Reading the interface of a minibinder and an archaeal nucleotidyl transferase domain

A phenylalanine stands out from a strand of the target, with a leucine two positions along and several acidic side chains nearby. The target is a polymerase nucleotidyl transferase domain-containing protein from a Candidatus Bathyarchaeota archaeon, and the binder is an 85-residue miniprotein. All structures and effects on binding described here come from computation, not experiment.

Target sequence: MPGGRWKMRRRCSGSWESRLRELLSGPNVEDLYEGLRGLLEELIARLSPVAVLVAGSLARGEFVRGMSDIDILILVREAPSDEERFSLASVGGVDVEMAIYGVDEVLMMAREGSFFILDALENGAVIYGRLPEGLRAFRRTGGTA

Starting binder sequence: DKEREEAVKKFLDENYDEIKDLVKKYGNLSDEDFEKLFELLKKYVVAKIAGKSPEIVKFPNLKNPKVREKLRKYLKKMKKMAGLQ

This is the structural model for those sequences.
Amino acid sequence: MPGGRWKMRRRCSGSWESRLRELLSGPNVEDLYEGLRGLLEELIARLSPVAVLVAGSLARGEFVRGMSDIDILILVREAPSDEERFSLASVGGVDVEMAIYGVDEVLMMAREGSFFILDALENGAVIYGRLPEGLRAFRRTGGTA
Amino acid sequence: DKEREEAVKKFLDENYDEIKDLVKKYGNLSDEDFEKLFELLKKYVVAKIAGKSPEIVKFPNLKNPKVREKLRKYLKKMKKMAGLQ
């Protein structure tokens, strides 16, 4: 891989895999990377999400192996079918909870005061894509939903 | 191992009506969809006790995040009762 200024990839290793690996850099969680990457790769390929956020204790660096779950919020352009809204998987013995919502649905849930959604928007780590402008503006005003 | 599996199955069976009432009160599930969900949760926990990778559980017809939060609490109770963490 060239170390020069070509490609611009060196400047901001913006791949979602790199961001995920950085989030899982601690010794308690680094073994989860390959399993979680594989799980997310499948979801990203199938759903073409607008953004993927990791929330909860993992995002805050407070993850406790054996006690904590991994929470993932997956934002899609159009509201998904009911069969695609919530999934539970296991990676390295850790429960991984995946919530899949349309952007408009997330906006409505944030305005209704959903603690999960508000916490994910405020404290979550965006590993894939970008938050839509409407959600960034909401988060940027910092107010109550 | 087998003892823990039997304990989880007994716990789930003993709490079947409470879990059903919770899901039906806050979720929009038919009896058939609930039965399917309940069996998937049982298989999921049993696989984890056995040290295996369970199949992904997709929760049909669960739009309401409050139902998700309550089911998550039940899952944690089941894991604690079975000696899983």

In the starting model, the binder's V57 and F59 form backbone hydrogen bonds with the target's L88 and F86, pairing strand with strand. The binder's second helix brings Y44 and K48 to the target around S90 and D95. Its third helix presents R68, R72 and K79 to the target's acidic D69, D71, D95 and E97. Every replacement below is in the binder.

What happens with P54→A/K58→R? The candidate ranks worse than the starting design. P54, in a loop, rests against the target's S90, while K58, on the strand, forms a salt bridge with the target's E84 close to the like-charged R46. Alanine loosens the backbone, and arginine may sit less comfortably beside R46. The candidate has no reliable docked position, however, so neither idea can be checked.

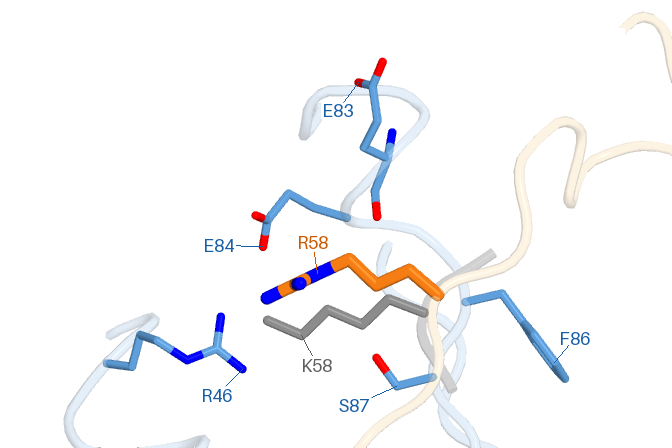
K58→R near the target's R46, E84 and F86, with the old side chain in gray, the new one in orange and target residues in blue. Throughout, dashed lines are the polar contacts of just the one model drawn; the description keeps to bonds found in a majority of the models.

How does K63→S/P65→I fare? It too is predicted to be deleterious. The loop residue K63 lies against the target's R85, and P65, early in the third helix, against the target's M109. Serine has little of lysine's reach, and isoleucine lacks the ring that makes proline a good helix starter. Either could explain why the binder's placement becomes uncertain.

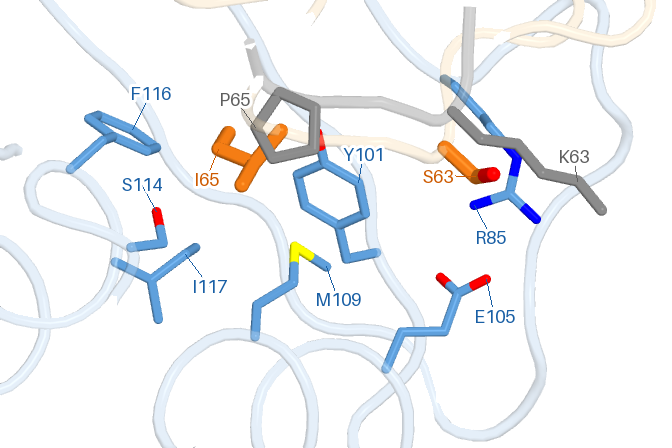
K63→S/P65→I with the target's R85, Y101, M109 and F116.

What do we get from K48→E/R68→G? The design ranks far worse. K48 hydrogen-bonds to the target's S90 and G93 backbone and pairs with its D95, so glutamate puts a negative charge beside another. R68 forms salt bridges with the target's D71 and E97 while leaning on its F86 and F116. Glycine can do neither job and also tends to weaken helices. No dependable complex emerges.

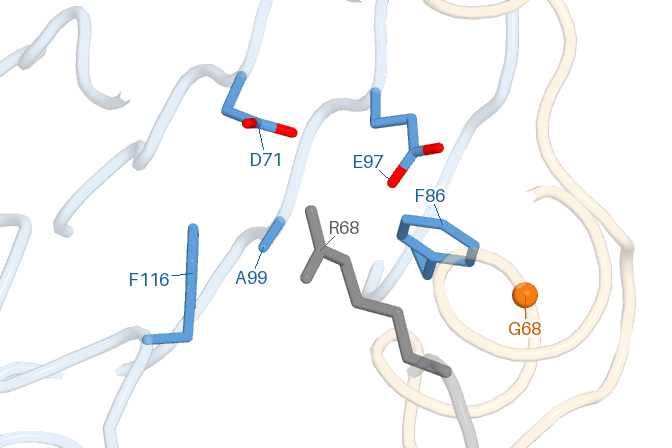
R68→G, laid onto the earlier design's pose, with the target's D71, F86, E97 and F116.

What about Y44→N/R68→M? Again the predicted loss is large, and the docking is unresolved. Y44 covers the target's L88, A89 and D95, and hydrogen-bonds to D95 and the A89 backbone. Asparagine is polar but probably too short for this. Methionine could imitate the greasy stem of R68, though not its charge. Both replacements give up polar contacts, and we cannot divide the blame.

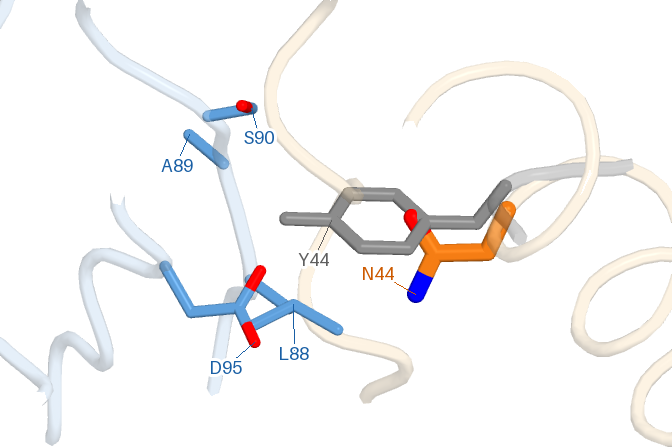
Y44→N, laid onto the earlier design's pose, with the target's L88, A89, S90 and D95.

Where does F59→M/K79→R land? It ranks far below the starting design. Besides pairing through its backbone, F59 presses its ring against the target's F86, and methionine offers a flexible chain in place of that flat surface. K79 bridges to the target's D69 and D95, which arginine could do in principle. With no trustworthy model of the new contacts, the lost ring is only a suspect.

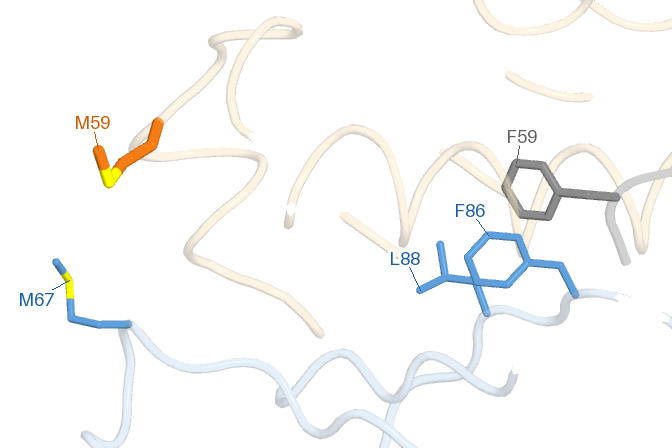
F59→M, laid onto the earlier design's pose, with the target's M67, F86 and L88.

And if the pair is F59→M/Q85→R? The result is predicted to be strongly deleterious, with no settled binding arrangement. The binder's Q85, at the end of its chain, only grazes the target's G66 and M67, so it has little contact to lose. Suspicion therefore grows around the ring at position 59.

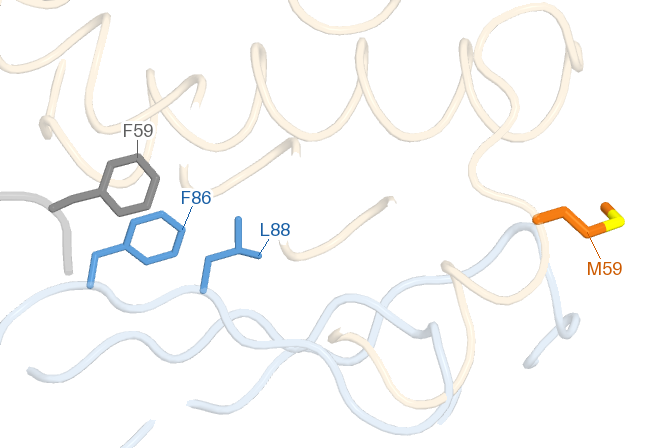
F59→M, laid onto the earlier design's pose, with the target's F86 and L88.

What comes of F59→L/L75→M? This candidate also ranks far worse and cannot be placed with confidence. Leucine keeps position 59 hydrophobic but is not aromatic. L75, on the third helix, sits against the target's L88, where methionine would be more mobile. Hydrophobicity alone apparently does not suffice for this patch, and shape may matter too.

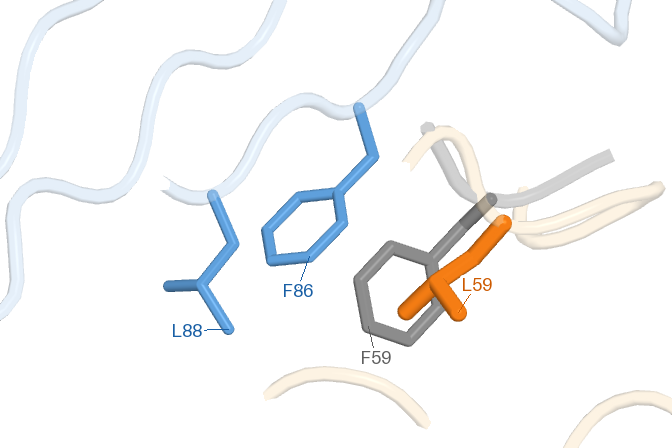
F59→L with the target's F86 and L88.

How does K48→E/E55→M compare? It ranks worse than the starting design. The loop residue E55 merely brushes the target's L88, and methionine might add some packing there. Glutamate at 48, however, again faces the target's D95 where lysine made a salt bridge. Repulsion is a reasonable inference, although the modelled complex is too uncertain to show it.

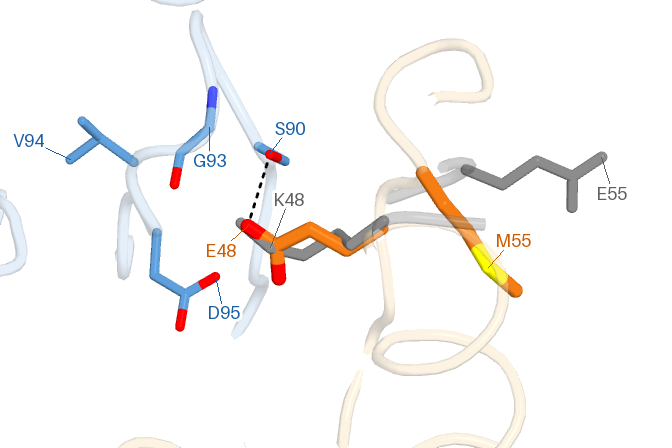
K48→E/E55→M with the target's S90, G93, V94 and D95.

What does F59→M/Q85→M do? Predicted binding falls sharply, and the docking is again unreliable. The light contact of the binder's tail with the target's G66 and M67 now has a hydrophobic side chain to work with, but the ring against the target's F86 is gone. F59→M has failed with every partner, which points to it as the likely cause without testing it alone.

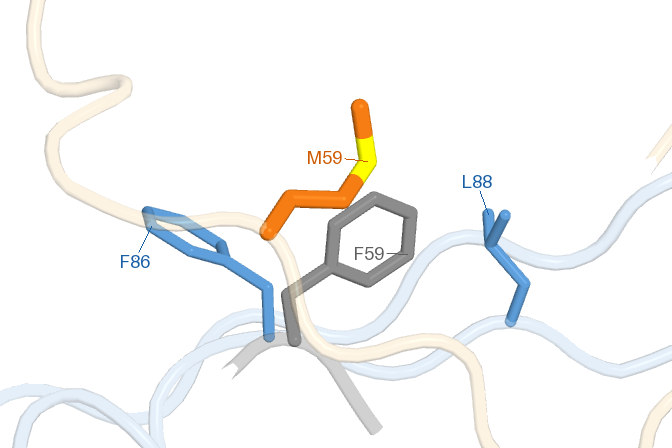
F59→M with the target's F86 and L88.

What should we expect of I56→W/K63→F? The candidate ranks far worse. I56, just before the binder's strand, lightly touches the target's L39, S87, L88 and A89, and tryptophan may crowd the strand pairing. Phenylalanine at 63 puts a rigid ring where a flexible chain lay along the target's R85. No firm model is available to confirm a clash at either place.

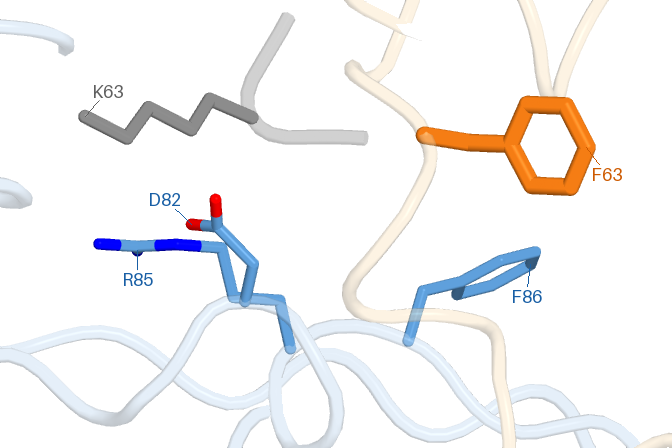
K63→F, laid onto the earlier design's pose, with the target's D82, R85 and F86.

Now, what of E55→A/K63→R? It is predicted to be strongly deleterious and yields no convincing complex. E55 has only its slight contact with the target's L88 to lose, and arginine keeps the charge of K63. A broader positive group may fit poorly against the target's R85, but the contacts do not really explain so large a drop.

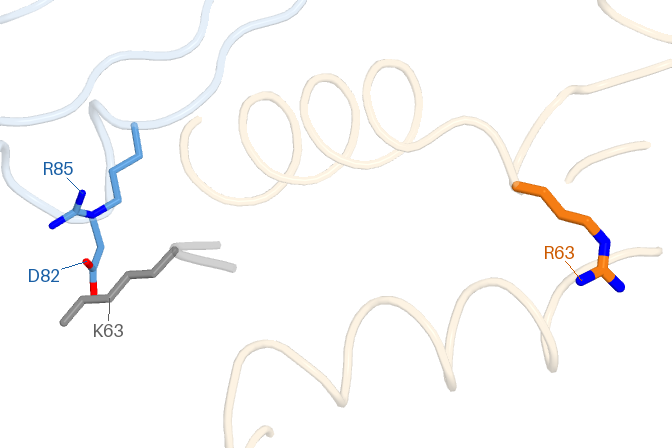
K63→R, laid onto the earlier design's pose, with the target's D82 and R85.

How does the design respond to I56→V/R72→L? It ranks far worse, with its position on the target left in doubt. Valine only trims a side chain that makes light contact. R72, by contrast, forms salt bridges with the target's D69, D71 and E97, and leucine would leave a nonpolar group facing those carboxylates. The lost charge is the likelier cause.

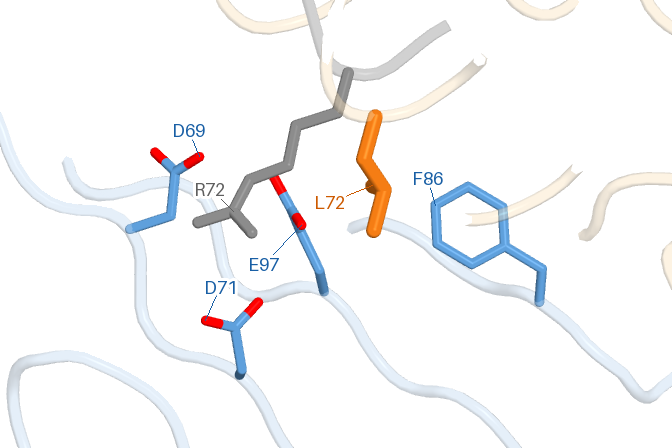
R72→L with the target's D69, D71, F86 and E97.

What happens with N64→S/R72→K? This candidate is predicted to be beneficial and becomes the best design so far, so both replacements carry forward. Position 64, in the loop before the third helix, has no consistent target contact before or after. K72 keeps the salt bridges to the target's D71 and E97 and the packing on E97, though not the bridge to D69. Elsewhere, the binder's K58 now also lies against the target's E84. Together with the leucine result, this suggests that position 72 needs a positive charge. Serine might help start the helix, but the contacts do not identify the source of the gain.

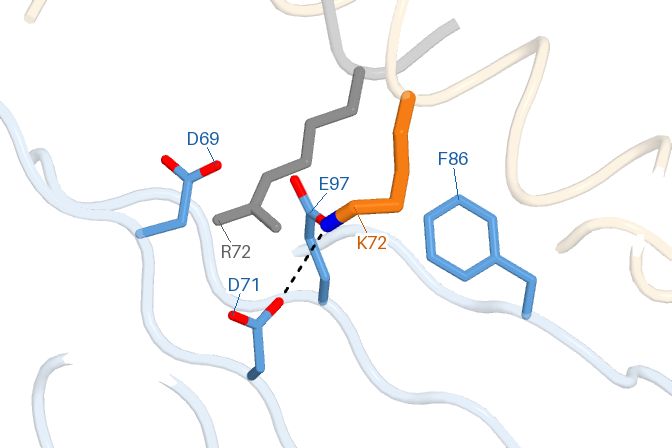
R72→K with the target's D69, D71, F86 and E97.

On that background, how does K58→H/N61→D fare? It ranks far below the best design so far, lacks a credible docked position and is set aside. Histidine is shorter than lysine and mostly uncharged, so it probably forfeits the salt bridge with the target's E84. N61 skims the target's S81, D82 and E83, where aspartate would add a negative charge beside acidic residues. Both replacements plausibly spoil the charge match with this target loop.

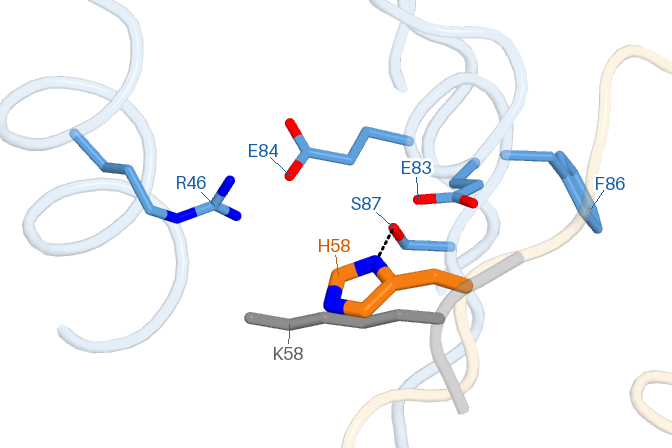
K58→H with the target's R46, E83, E84 and F86.

What is the effect of I56→T/K79→Y? The candidate ranks far better, and both replacements join the best design so far. I56 has by now settled against the target's L39 and A89, and threonine keeps only the A89 contact. Y79 gives up lysine's salt bridges with the target's D69 and D95, but hydrogen-bonds to D95 and packs against it. A ring that both covers and bonds to the aspartate may suit this spot better than a mobile charge. Threonine also favors extended backbones, and either replacement could be responsible.

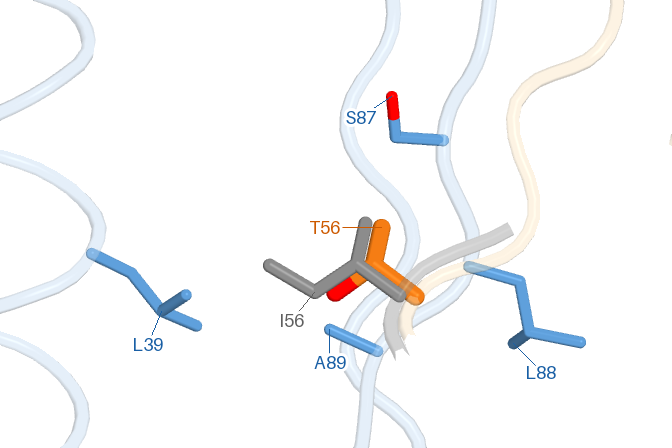
I56→T with the target's L39, S87, L88 and A89.

Where does L62→Q/E69→K leave us? It is predicted to be beneficial, and both replacements are kept. The loop residue L62 packs against the target's F86, whereas glutamine only brushes its R85, F86 and Y101. The binder's E69 grazes the target's F116, and lysine there has no lasting contact. These contacts do not account for the gain. One possibility is that a more positive third helix suits the acidic surface opposite.

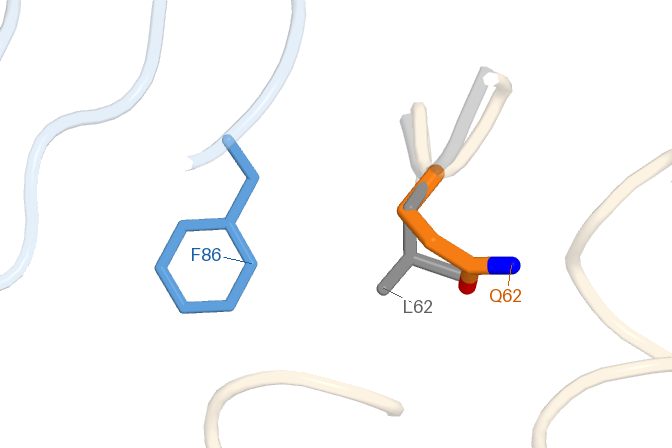
L62→Q with the target's F86.

This last candidate is the overall best. It carries I56→T/L62→Q/N64→S/E69→K/R72→K/K79→Y, ranks far better than the starting design and has a confidently predicted interface.

Final binder sequence: DKEREEAVKKFLDENYDEIKDLVKKYGNLSDEDFEKLFELLKKYVVAKIAGKSPETVKFPNQKSPKVRKKLKKYLKKMYKMAGLQ

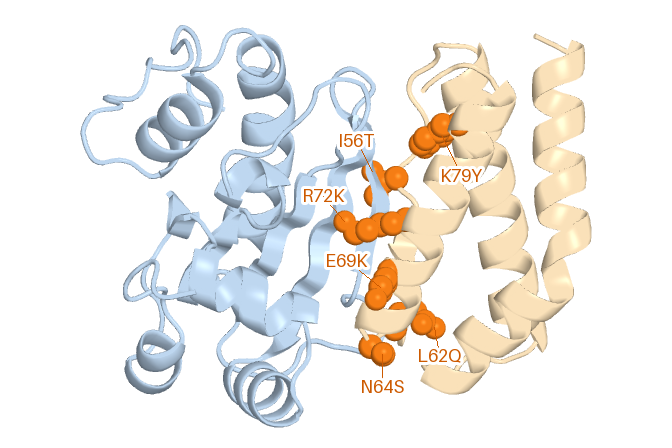
The whole final complex, with the target in pale blue, the binder in pale orange and the side chains that differ from the start as orange spheres.

What, then, does this target want? Since replacements came in pairs, each preference is an inference. The predictions favor a binder strand that pairs with the target's F86 and L88 through V57 and F59, with an aromatic ring at 59 and L75 covering L88. They favor positive side chains at binder positions 68 and 72 for the target's D69, D71 and E97, with arginine at 68 also resting on F86 and F116. Around the target's D95, they favor the binder's Y44, K48 and Y79, which combine packing, hydrogen bonds and a salt bridge.

Along the binder's strand and nearby turns, the predictions favor threonine at 56, lysine at 58 for the target's E84, lysine at 63 along its R85, and the prolines at 54 and 65. They argue against losing the ring at 44 or 59, removing the charge at 58, 68 or 72, adding bulky aromatics at 56 or 63, and placing acids at 48 or 61, where the target already has its own.